# Fitting a nanobody to a DUF3024 protein

How does one binder satisfy greasy side chains, charges of both signs and exposed backbone all at once? That is the problem posed by this site on a DUF3024 domain-containing protein from Paenibacillus. All structures and outcomes here are computed, and real binding may differ.

Target: MDDFTKKRIQKIMDHYTENAVPEHVKSQIKISYKFRGNHVTLIEERQAFQSDQWVQMPVAQFRLDEKAWKVYWQDSKGKWHFIDDIEPNEDFETQLKIVDEGHNGMFWG

Starting nanobody: EVQLVESGGGLVQAGGSLRLSCVASGIDVEYGSLAWYRQPPGNERDWVATINFKGIKYADSVKGRFTVSRDNAKNTLYLQMNSLEPEDTATYYCWDRWNKIWGQGTLVTVSS

Numbering is sequential along each chain, not by an antibody scheme. Edited residues belong to the binder, and the residues they contact belong to the target. Each trial is compared with the working design, the best so far.

## The hydrophobic patch and its charged neighbours

Trial 1. F53, in CDR2, packs against the target's V21, P22, I29, I31 and W108. What does F53W do to complex formation?

Result: It is predicted to be unaffected, and F53 stays. Tryptophan adds contact with A20 and a hydrogen bond to E44, with no clear benefit here.

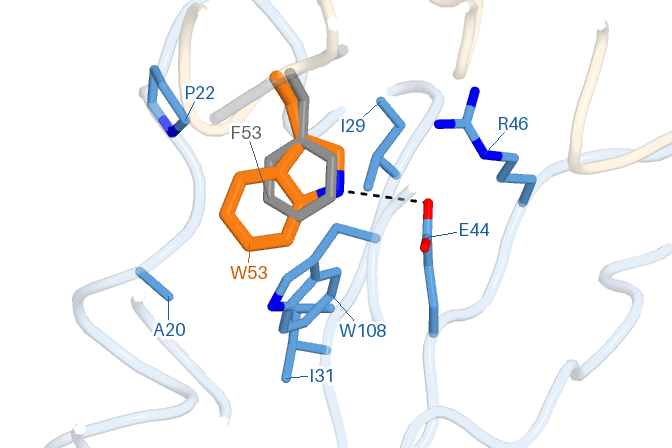
F53W near target I29, I31 and E44, with the old side chain gray, the new one orange and the target blue. The close-ups each come from a single predicted structure, whose polar contacts are dashed; some don't hold up in repeat predictions, and the text doesn't count them.

Trial 2. R97, in CDR3, forms a salt bridge with E44 and rests on W108 and G109. Should we worry about R97M?

Result: Yes, binding is predicted to worsen. Methionine keeps the packing but cannot pair with E44, which probably explains the loss.

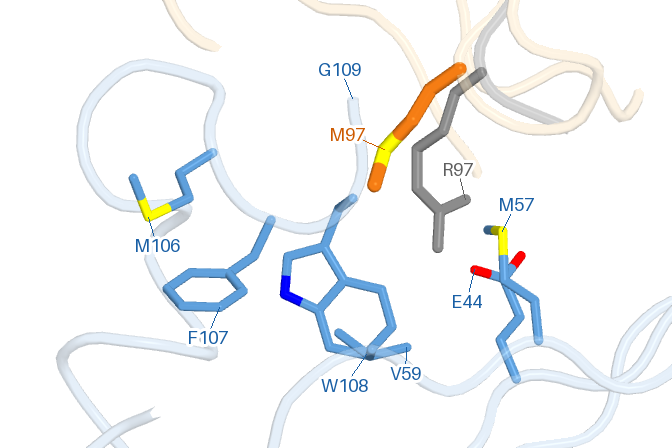
R97M with target E44, W108 and G109.

Trial 3. Beside F53 and its hydrophobic patch, K54 pairs with D100 and lies against W108. How would you characterise F53Y with K54W?

Result: Predicted binding is severely impaired. The variant has no reliable placement on the target, so contacts cannot tell us why.

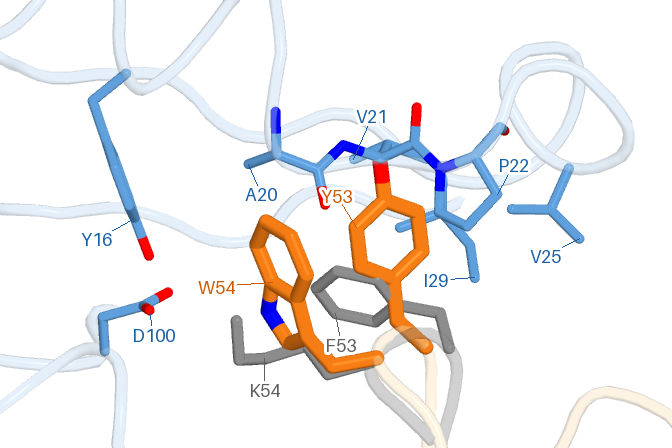
F53Y and K54W laid onto the earlier pose, near target V21, I29 and D100.

## The target's tail and the CDR1 edge

Trial 4. T50, in CDR2, touches G109, at the end of the target chain, and hydrogen-bonds to its backbone. Is T50H a good idea?

Result: It is; predicted affinity rises, and H50 is carried forward. Histidine gives up the hydrogen bond but packs against both W108 and G109, and may fill this space better.

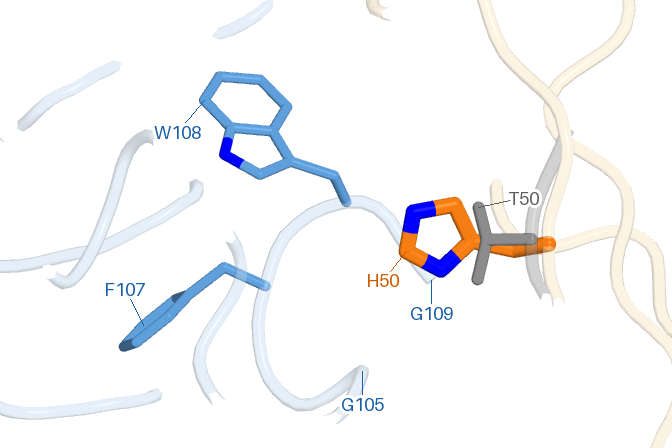
T50H with target W108 and G109.

Trial 5. Y31, in CDR1, leans on V25 and Q28, its backbone bonding to R46. F53 still occupies the patch. How would a version with Y31R and F53W compare?

Result: Its predicted affinity is higher, and both edits are kept. R31 hydrogen-bonds to Q28, while W53 bonds to E44 and reaches A20 and V25. Since F53W alone was neutral earlier, the gain may come from arginine or from the pairing.

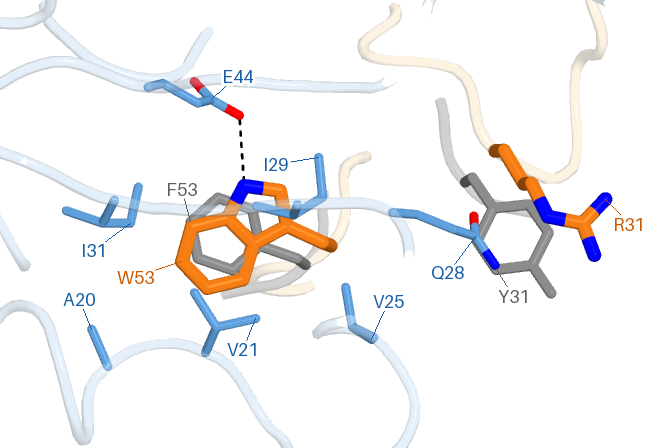
Y31R and F53W with target V25, Q28 and E44.

Trial 6. R31 holds Q28. R97 pairs with E44, bonds to the F107 backbone and packs on M57, W108 and G109. What follows from R31N with R97M?

Result: Complex formation is predicted to be strongly disfavoured. N31 still bonds to Q28 but no longer packs against it, and M97 loses both polar links. Trial 2 makes R97M a likely contributor.

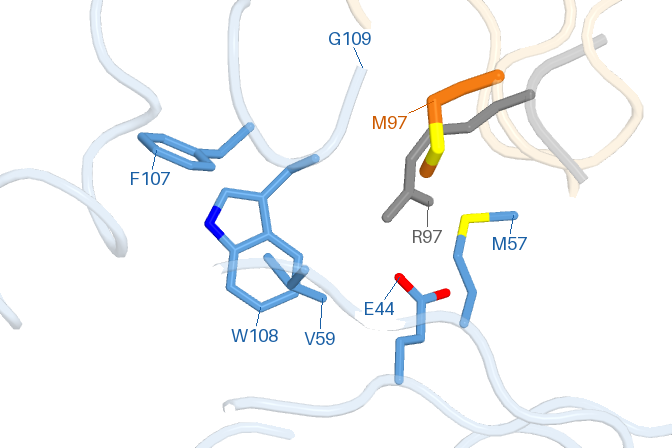
R97M with target E44, M57 and F107.

Trial 7. H50 sits against W108 and G109. Is H50L cause for concern?

Result: Yes, weaker binding is expected. Leucine touches only G109, and a purely greasy group may suit this exposed backbone poorly.

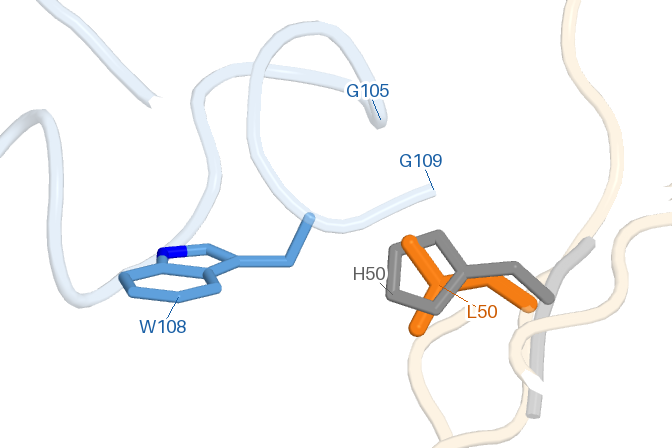
H50L with target W108 and G109.

## The strand surface and adjoining loops

Trial 8. R31 bonds to Q28, while W98, in CDR3, spreads over E44, E45, R46, V55, Q56 and M57. How do R31Y and W98I affect binding?

Result: Predicted binding is impaired. Y31 regains its original contacts without the bond to Q28, and I98 reaches only R46 and M57. The reduced coverage plausibly hurts, though either edit could be responsible.

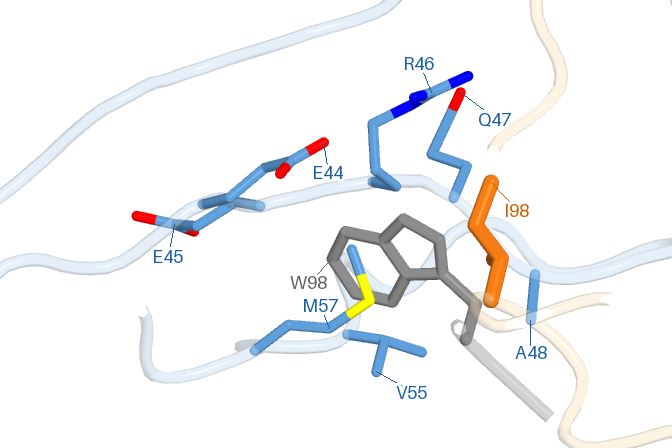
W98I with target E44, R46, V55 and M57.

Trial 9. H50 meets W108 and G109, K54 pairs with D100, and W98 covers the strands. Are H50T, K54R and W98I a good combination?

Result: No, predicted binding drops sharply. R54 preserves lysine's contacts, but T50 only grazes the tail and I98 again covers little. Those two losses are the likelier causes.

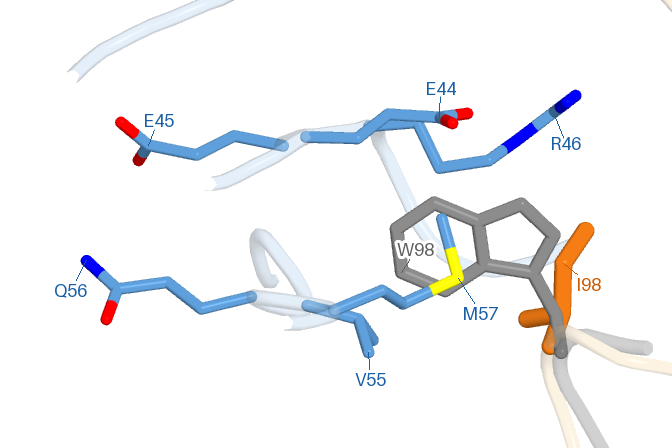
W98I with target R46, V55, Q56 and M57.

Trial 10. G32 has no steady partner, H50 contacts W108 and G109, and N99 just brushes R46. Imagine G32S, H50N and N99D together: where does affinity go?

Result: It is predicted to rise, and all three edits enter the working design. D99 forms a salt bridge with R46, N50 touches G109, and S32 makes no lasting contact. The new charge pair is an attractive explanation, but no variant isolates it.

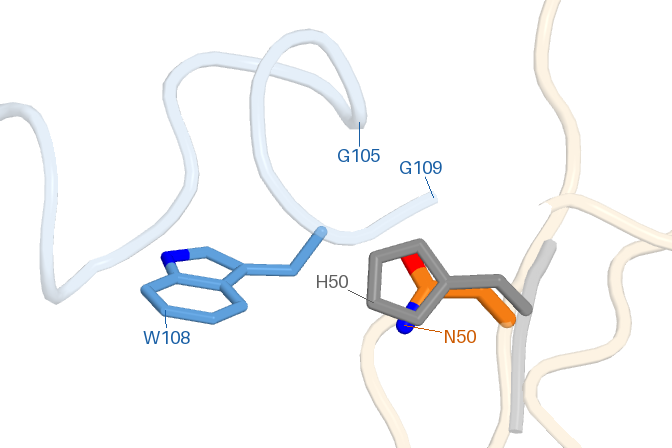
H50N with target G105, W108 and G109.

Trial 11. R97 still links E44, M57 and the tail from F107 to G109. What do you predict for R97S?

Result: The model strongly disfavours the complex. Serine touches only G109, and binder D99 also loses its bridge to R46. Both arginine's charge and its reach appear to matter.

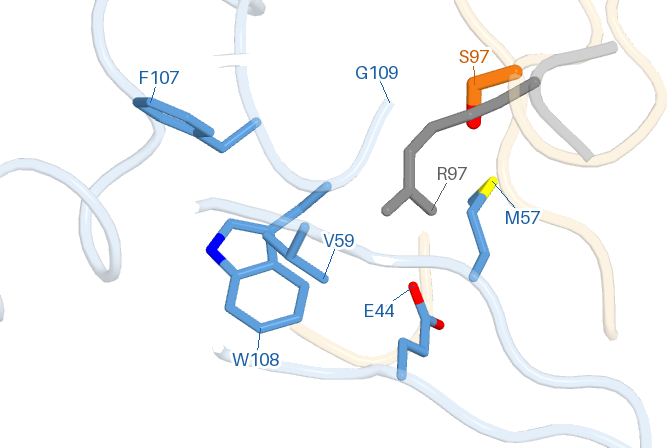
R97S with target E44, M57, F107 and G109.

## The aromatic contacts

Trial 12. W53 fills the hydrophobic patch and bonds to E44, while W98 spans the strands. Should W53I with W98M worry us?

Result: Yes, binding is expected to be much weaker. I53 loses A20, V21, P22 and the E44 bond; M98 retains only R46, V55 and M57. Greasiness without a broad ring seems insufficient at one or both positions.

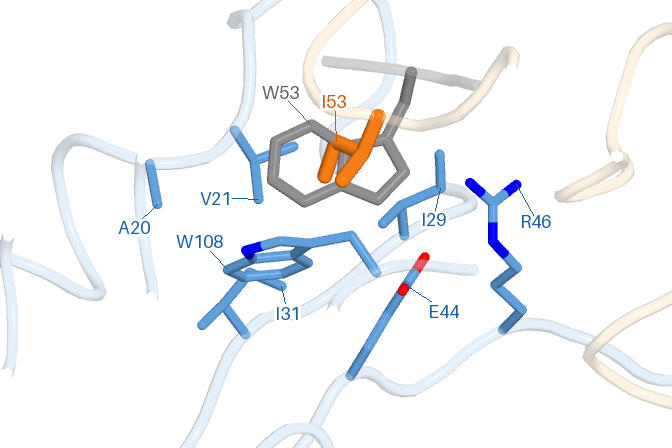
W53I with target V21, I29, I31 and E44.

Trial 13. With the tryptophans on the patch and strands, and D99 paired with R46, how would you describe W53L, W98E and D99W together?

Result: Modelled binding is greatly impaired. L53 touches only W108, E98 only M57, and W99 finds no steady partner. Losing so much packing along with a salt bridge probably accounts for it.

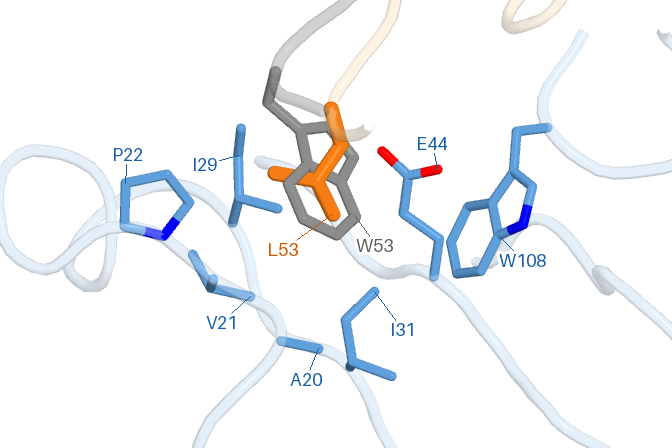
W53L with target V21, I29, I31 and W108.

## Around CDR1 and CDR2

Trial 14. I27 grazes F49, R31 bonds to Q28, and S33 brushes W108. Are I27G, R31E and S33R a good move?

Result: No, predicted binding falls. G27 makes no steady contact. E31 pairs with R46, but R33 brings a positive charge near that same arginine, and binder D99 loses its bridge. Repulsion may offset the new pair.

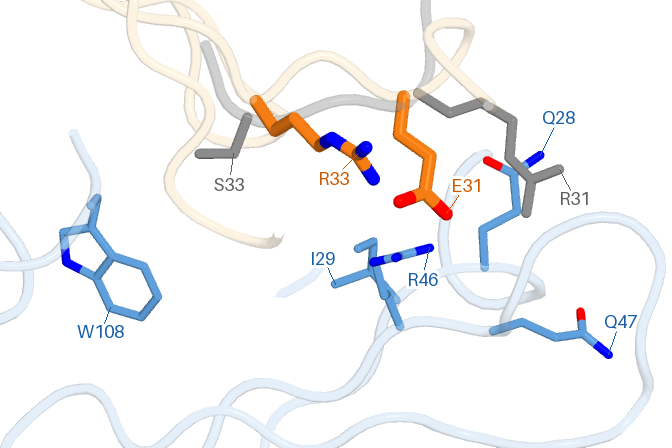
R31E and S33R with target Q28, R46 and W108.

Trial 15. G26 only skims F49. How would a G26A version compare?

Result: Predicted affinity is comparable, and G26 stays. Alanine also just skims F49, so its methyl group seems to add little.

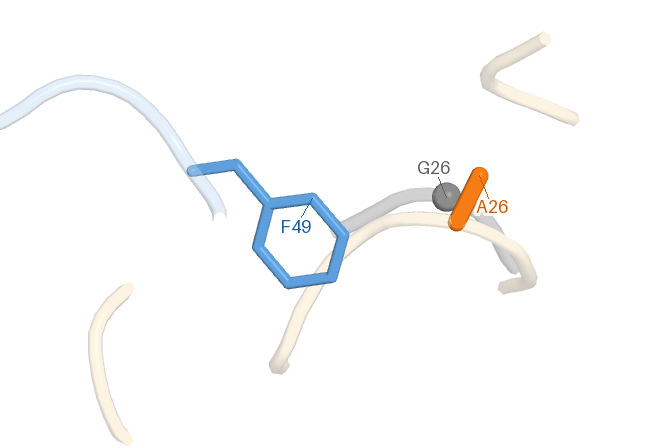
G26A beside target F49.

Trial 16. From that same glancing contact with F49, what does G26T do?

Result: Complex formation is predicted to be unaffected, so the edit is not kept. Threonine has no steady partner, suggesting a peripheral position.

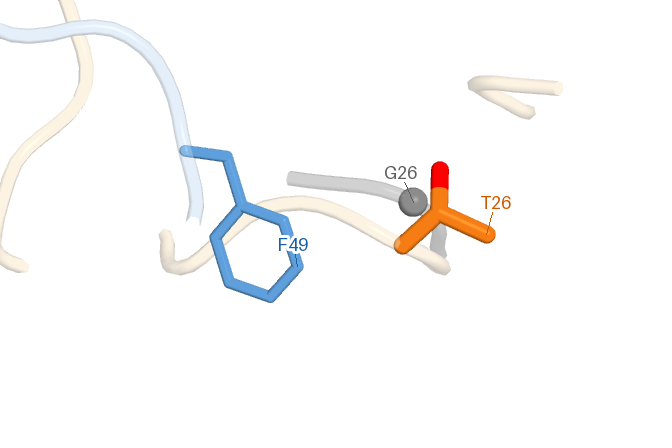
G26T beside target F49.

Trial 17. N50 touches G109, and W53 lies in the patch, bonded to E44. Is there a risk in N50T with W53F?

Result: Yes, predicted binding worsens greatly. T50 regains its bond to the G109 backbone, while F53 loses A20, P22 and the E44 bond. The two rings performed alike in trial 1, so threonine or the changed surroundings may matter.

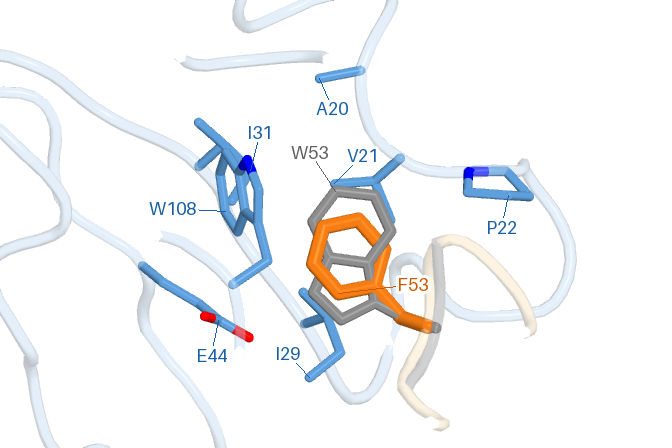
W53F with target A20, P22, I29 and E44.

Trial 18. R31 bonds to Q28, and N50 rests on G109. How would you characterise R31F with N50T?

Result: Predicted binding is badly impaired. F31 packs on V25 and Q28 but cannot hydrogen-bond through its ring. T50 again bonds to G109, yet every combination restoring it has fared poorly, which casts suspicion on it without isolating it.

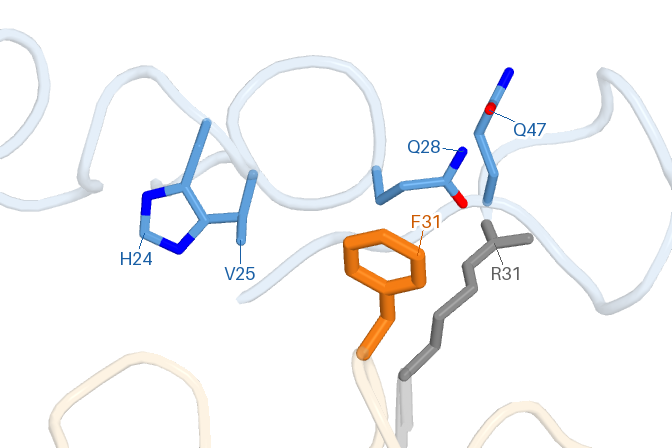
R31F with target V25 and Q28.

## What this target wants

The best design comes from trial 10. It carries Y31R, G32S, T50N, F53W and N99D, and is predicted to bind far better than the start, with a confidently modelled interface.

Final nanobody: EVQLVESGGGLVQAGGSLRLSCVASGIDVERSSLAWYRQPPGNERDWVANINWKGIKYADSVKGRFTVSRDNAKNTLYLQMNSLEPEDTATYYCWDRWDKIWGQGTLVTVSS

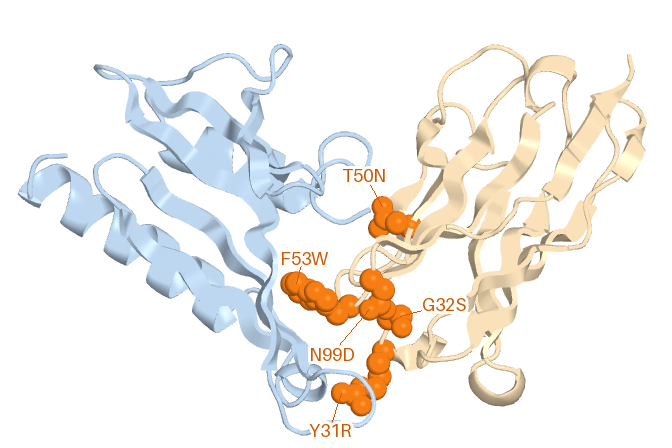
The final complex, with the target pale blue, the binder pale orange and the changed side chains as orange spheres.

The predictions favour broad aromatic side chains at binder positions 53 and 98: one in the patch around target V21, I29 and I31, the other across the strands from E44 to M57. The best design uses tryptophan at both, though the evidence against smaller side chains comes from combined edits.

Around these rings, they favour matched charges. Binder R97, facing target E44, has the firmest support. K54 facing D100 and D99 facing R46 fit the pattern, but neither is tested alone. At binder position 31, arginine bonded to target Q28 features in the better designs. At 50, histidine beats threonine and leucine, and asparagine serves in the best combination. Position 26 tolerates the small changes tried.

The predictions argue against replacing R97, shrinking the aromatics or adding positive charge beside target R46. They also caution against judging by hydrogen bonds alone: binder T50 can bond to the target's tail, yet the better designs do without it.